# Reshaping a nanobody against an Aspergillus A/B barrel protein

Our starting design was a 126-residue nanobody set against a stress-response A/B barrel domain-containing protein from Aspergillus. The structures and binding effects you'll meet here were all computed, never measured.

The target: MTVVRIETWDFKADVPTASIKEMCDRYLALKKELPFILSFTGGLSWEMFEDSRQRVVFVIEFENQDDLNRYIDDPTHVALEMNMGSDAVTEGVRNNQYTNGFWG

The starting nanobody: QVQLVESGGGLVQAGGSLRLSCAASGRTSSLRFRGWFRQAQGKEREFVATIFLKYGATYYTNSVKGRFTISRDDATNTVYLQMNSLKPEDTAIYYCAAKEKSYRSLLFRVDGLDYWGQGTQVTVSS

Numbering runs sequentially along each chain, without antibody conventions. In CDR1, R32 formed a salt bridge with target D73. In CDR2, F52, Y55 and Y59 lay along the target's helical surface at P75, V78 and M82. In CDR3, Y103 hydrogen-bonded to target Q65 and N69, while residues 105 to 109 reached target W9, E81, T90 and V93.

Every mutation was in the nanobody, and each mutant was compared with its parent, the best design up to then.

## 1. Y55G+S105G+R109E

Y55G+S105G+R109E came out far worse in predicted binding, and no reliable pose emerged. Y55 had covered target D73 and P75, S105 had hydrogen-bonded to R5, E81 and N95, and R109 to T90. Two glycines and a charge reversal may have disturbed too much at once.

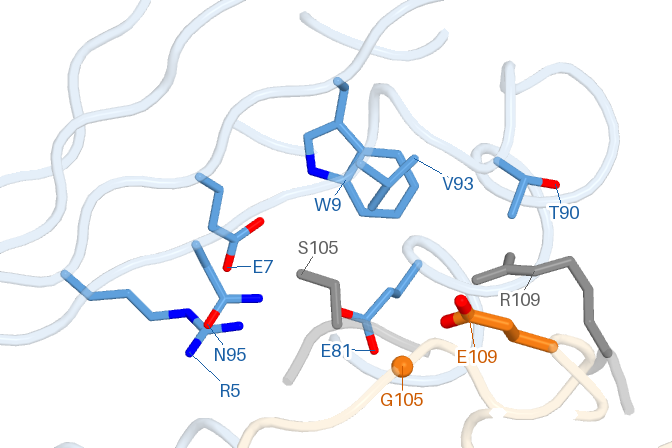
S105G and R109E overlaid on the parent's pose near target E81, T90 and N95, with old side chains gray, new ones orange and target residues blue. Only one of the repeated predictions is pictured each time, with dashes for its possible hydrogen bonds; a bond that most other predictions lack is treated as absent in the text.

## 2. A57L+R109Q+D111G

Note that A57L+R109Q+D111G improved predicted affinity. In CDR2, leucine reached target P75 where alanine had made no lasting contact, plausibly adding nonpolar burial. In CDR3, residue 109 moved from target T90 to G85, and G111 grazed T90. We can't divide the credit, but this became the parent.

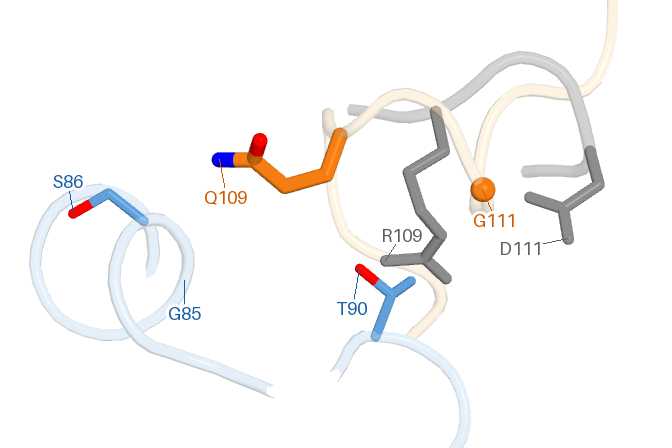
R109Q and D111G near target G85, S86 and T90.

## 3. F33Y+S105P

In a word, the prediction for F33Y+S105P was neutral. CDR1 residue 33 kept its contacts with target V78 and M82. Proline nestled against target W9, E81 and V93, more than serine now managed, but nanobody F47 and T50 left M82, perhaps cancelling the gain. The parent stayed.

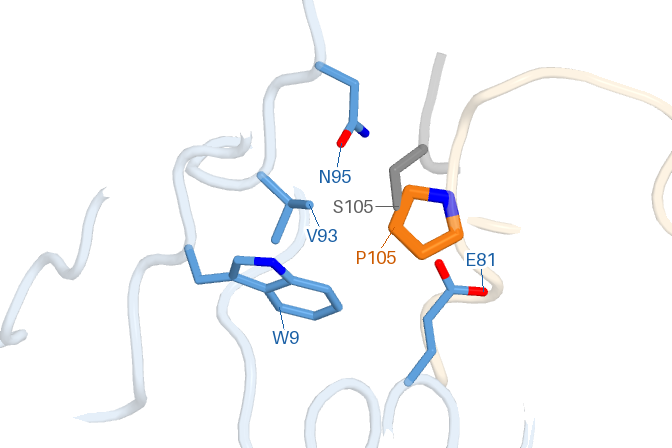
S105P among target W9, E81, V93 and N95.

## 4. L106P+L113Y

L106P+L113Y was highly favorable for predicted binding and became the parent. L106 had lacked a stable contact, whereas proline sat against target E81 and V93. Residue 113 stayed off the target. The pose shifted, bringing nanobody S102 onto target N69 and I72. Proline may have braced CDR3, though an indirect role for tyrosine remains possible.

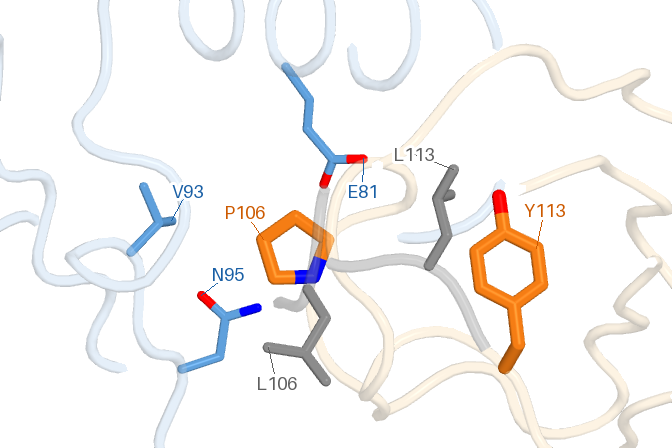
L106P and L113Y, with target E81, V93 and N95.

## 5. F52Y+Y103I+L107M

Against the parent, F52Y+Y103I+L107M lost heavily on predicted affinity. Y52 added a hydrogen bond to the backbone of target D73, I103 leaned on I72 and Q97, and M107 spread across V78, E81 and M82. But L107's backbone bond to E81 disappeared, and nanobody S102 left N69 and I72. Those losses may have outweighed the additions.

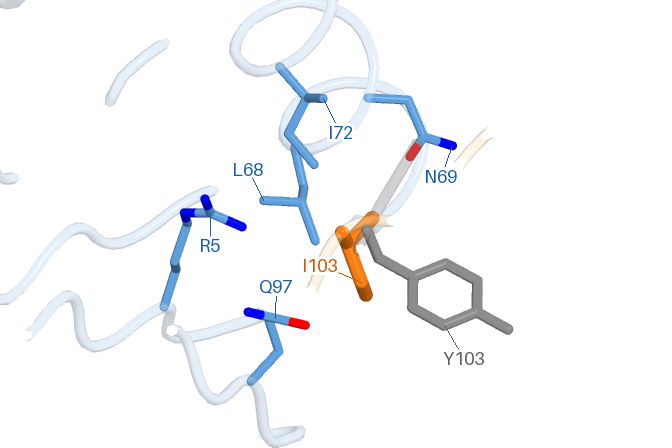
Y103I beside target L68, N69, I72 and Q97.

## 6. S105G+P106G

The computed verdict on S105G+P106G was far worse. Residue 105 still only brushed target N95, while 106 lost V93 and scarcely reached E81. Consecutive glycines probably loosened CDR3 as well as removing proline's contact surface.

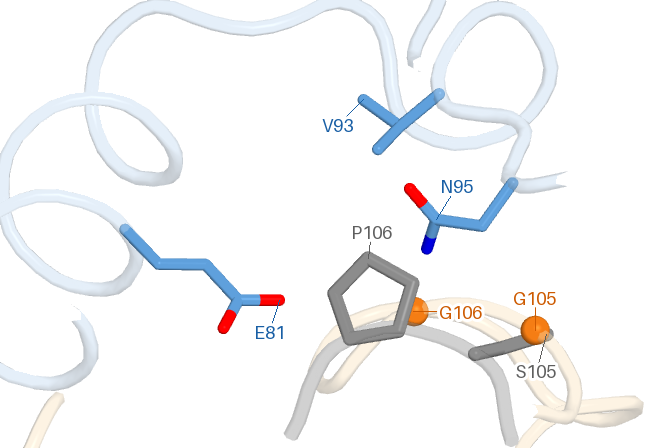
S105G and P106G near target E81, V93 and N95.

## 7. R32P+S102G

R32P+S102G, you'll note, weakened predicted affinity. Proline couldn't keep R32's salt bridge to target D73, and glycine retained only a faint touch on N69 and I72. Nanobody R104 moved onto I72, apparently without making up the difference.

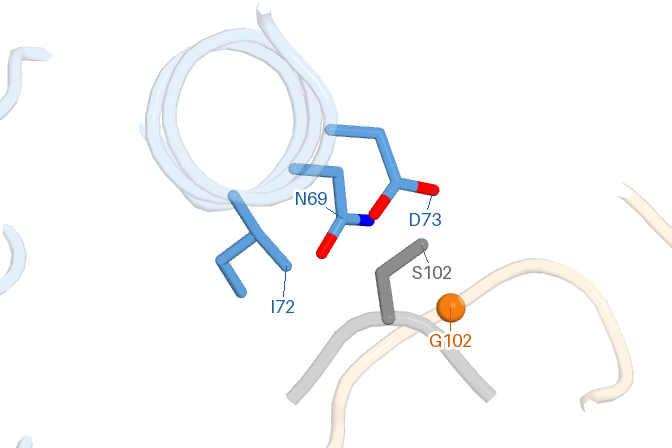
S102G beside target N69, I72 and D73.

## 8. S102R+L107F

If I had to sum up the prediction for S102R+L107F, I'd say better. Arginine kept serine's contacts with target N69 and I72 and added a salt bridge to D73. Phenylalanine gave up the backbone bond to E81 but covered V78 as well as M82. Nanobody Y103 also regained its bonds to Q65 and N69. Both mutations plausibly suited their surroundings, and both were carried forward.

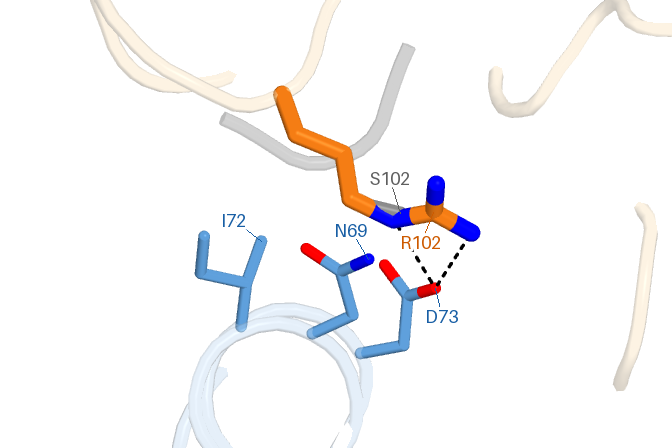
S102R beside target N69, I72 and D73.

## 9. R32Q+V110R

R32Q+V110R was strongly unfavorable for predicted binding. The salt bridge from residue 32 to target D73 became a neutral hydrogen bond, while 110 kept its backbone bond to E91. Nanobody K101 paired with D73, but R102 lost its packing against N69, I72 and D73, a likely part of the cost.

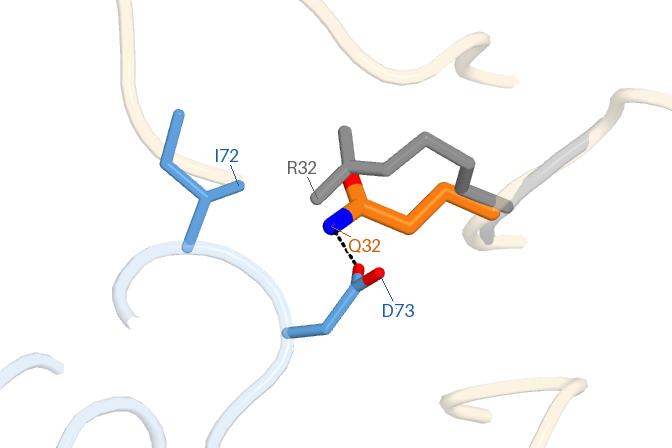
R32Q near target I72 and D73.

## 10. P106R+Q109N

P106R+Q109N fell far behind the parent in predicted affinity, with no dependable pose. P106 had fitted against target E81 and V93, and Q109 had by now come to bond with the backbone of G92 and V93. Arginine may have been too bulky, or asparagine too short.

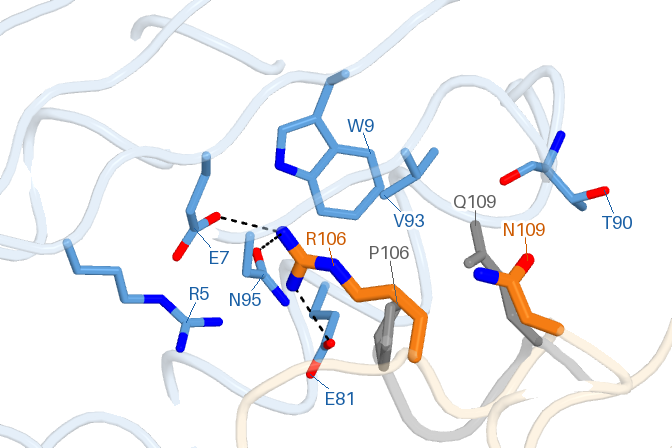
P106R and Q109N, with target W9, E81, T90 and V93.

## 11. Y55I+Y59F+Y103K

Y55I+Y59F+Y103K was computed to be about equivalent, so the parent stayed. Isoleucine kept target P75, and residue 59 slid from V78 toward G85 and S86. Lysine lost everything Y103 had held, including the bonds to Q65 and N69. The pose shifted, and nanobody L57 gained target A79 and M82, which may have compensated.

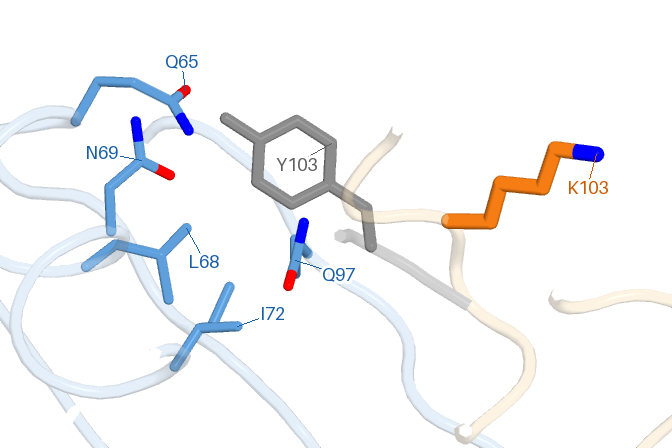
Y103K, with target Q65, L68, N69, I72 and Q97.

## 12. Y103S+Q109M

Note that Y103S+Q109M sharply weakened predicted affinity and left the pose uncertain. Serine lacks the ring that had covered target L68, I72 and Q97, and methionine lacks the amide suited to the backbone at G92 and V93. Either could have mattered.

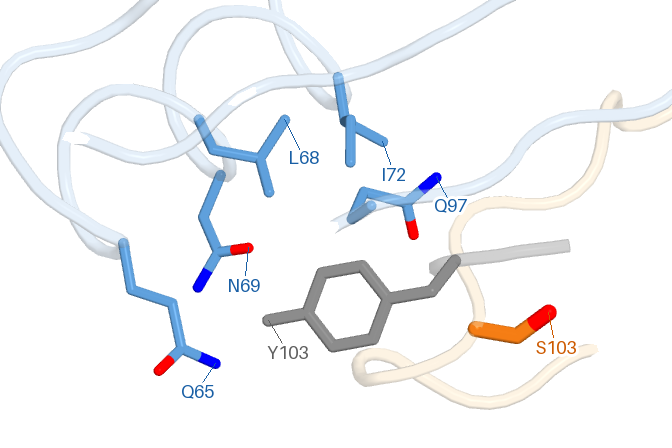
Y103S overlaid on the parent's pose near target Q65, L68, N69, I72 and Q97.

## 13. F52Y+Q109E

In short, F52Y+Q109E was predicted to be far worse, again without a trustworthy pose. F52 had rested on target D73 and V78, where a hydroxyl might be awkward. Glutamate can't donate hydrogen bonds as glutamine does, and target E91 may have repelled it.

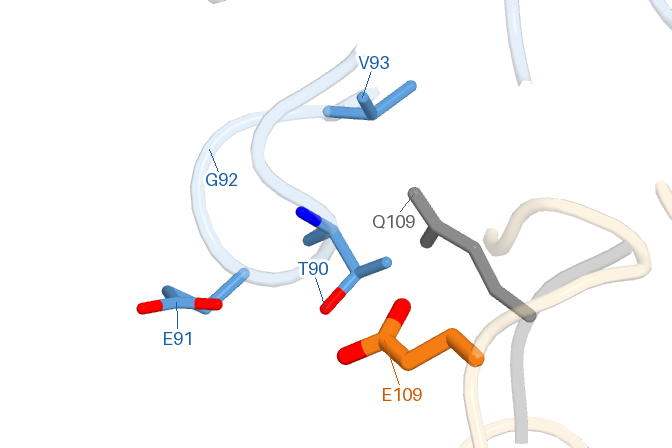
Q109E near target T90, E91, G92 and V93.

## 14. Y55N+Q109V

Y55N+Q109V was very unfavorable for predicted binding. Asparagine let go of target P75. Valine touched only T90, giving up the bonds to G92 and V93, and nanobody V110 lost its backbone bond to E91. The design seems to have loosened at both sites.

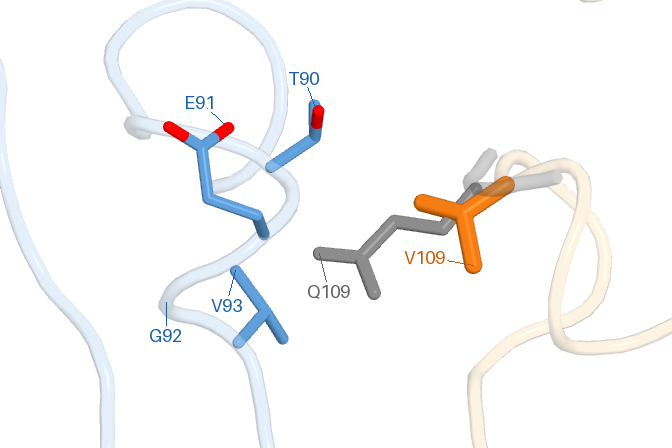
Q109V near target T90, E91, G92 and V93.

## 15. Q109R+V110P

Against the parent, Q109R+V110P lost by a wide margin in predicted affinity. Arginine still bonded to the target backbone, now at T90 and V93. Proline, which has no backbone NH, lost V110's bond to E91, and nanobody R104 lost its bond to N95. The proline may have distorted this stretch, though it wasn't tested alone.

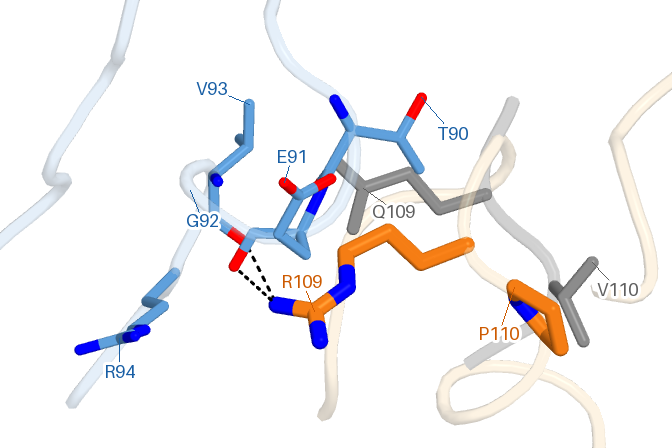
Q109R and V110P along target residues T90 to R94.

## 16. Y55A+T58I

Y55A+T58I came out better in predicted binding and became the parent. Alanine still touched target P75, while isoleucine just skimmed M82, which threonine hadn't reached. As the pose shifted, nanobody L57 gained target V78 and A79, and K54 bonded to the backbone of D73. Removing the ring may have let CDR2 settle closer.

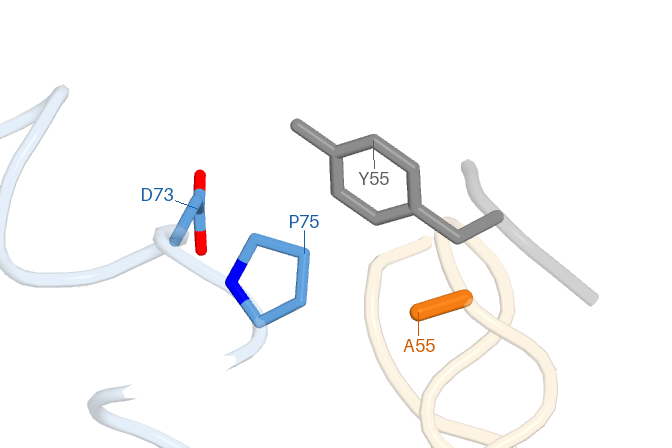
Y55A beside target D73 and P75.

## 17. I58M+F107Y

I'd sum up the prediction for I58M+F107Y as far worse. Methionine lost the light contact with target M82. Tyrosine kept E81 and M82 and added bonds to the backbone of V78 and M82, but nanobody L57 left P75 and V78. Accommodating the hydroxyl may have displaced CDR2.

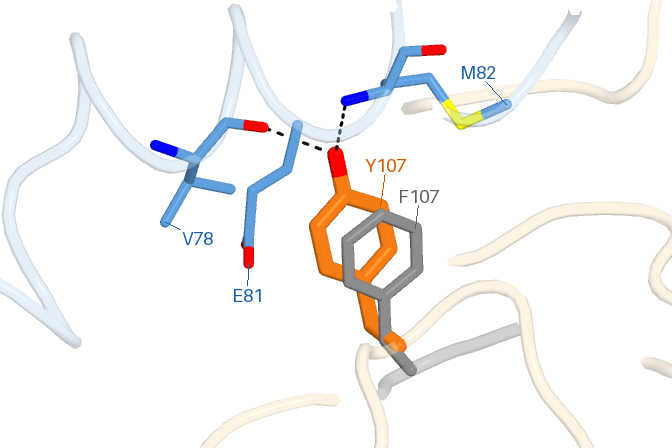
F107Y against target V78, E81 and M82.

## What this target wants

The best design was mutant 16, carrying Y55A+A57L+T58I+S102R+L106P+L107F+R109Q+D111G+L113Y. Its predicted binding was far better than the start's, and its interface was modelled with confidence.

The final nanobody: QVQLVESGGGLVQAGGSLRLSCAASGRTSSLRFRGWFRQAQGKEREFVATIFLKAGLIYYTNSVKGRFTISRDDATNTVYLQMNSLKPEDTAIYYCAAKEKRYRSPFFQVGGYDYWGQGTQVTVSS

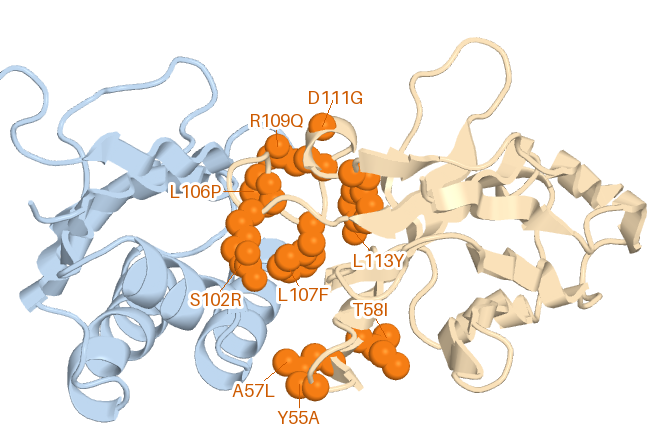
The final complex, with the target pale blue, the nanobody pale orange and side chains changed from the start as orange spheres.

Because mutations always came in groups, take these preferences as inferences. The predictions favor nonpolar cover for the target's helical patch at P75, V78, A79 and M82, supplied by nanobody F33, F52, L57 and F107, with alanine sufficient at 55. They favor positive charge at target D73, from R32 and R102. Nanobody Y103 offered a ring for target L68 and I72 and hydrogen bonds for Q65 and N69, although one shifted pose did comparably without it.

Around target V93, the predictions favor proline at 106, an aromatic at 108, and glutamine at 109 to bond with exposed backbone. They argue against glycines at 105 and 106, removing the charge at 32, tyrosine at 52 or 107, and replacing Q109, especially with an acid. Extra hydrogen bonds were no guarantee of better predicted binding when neighboring residues lost their packing.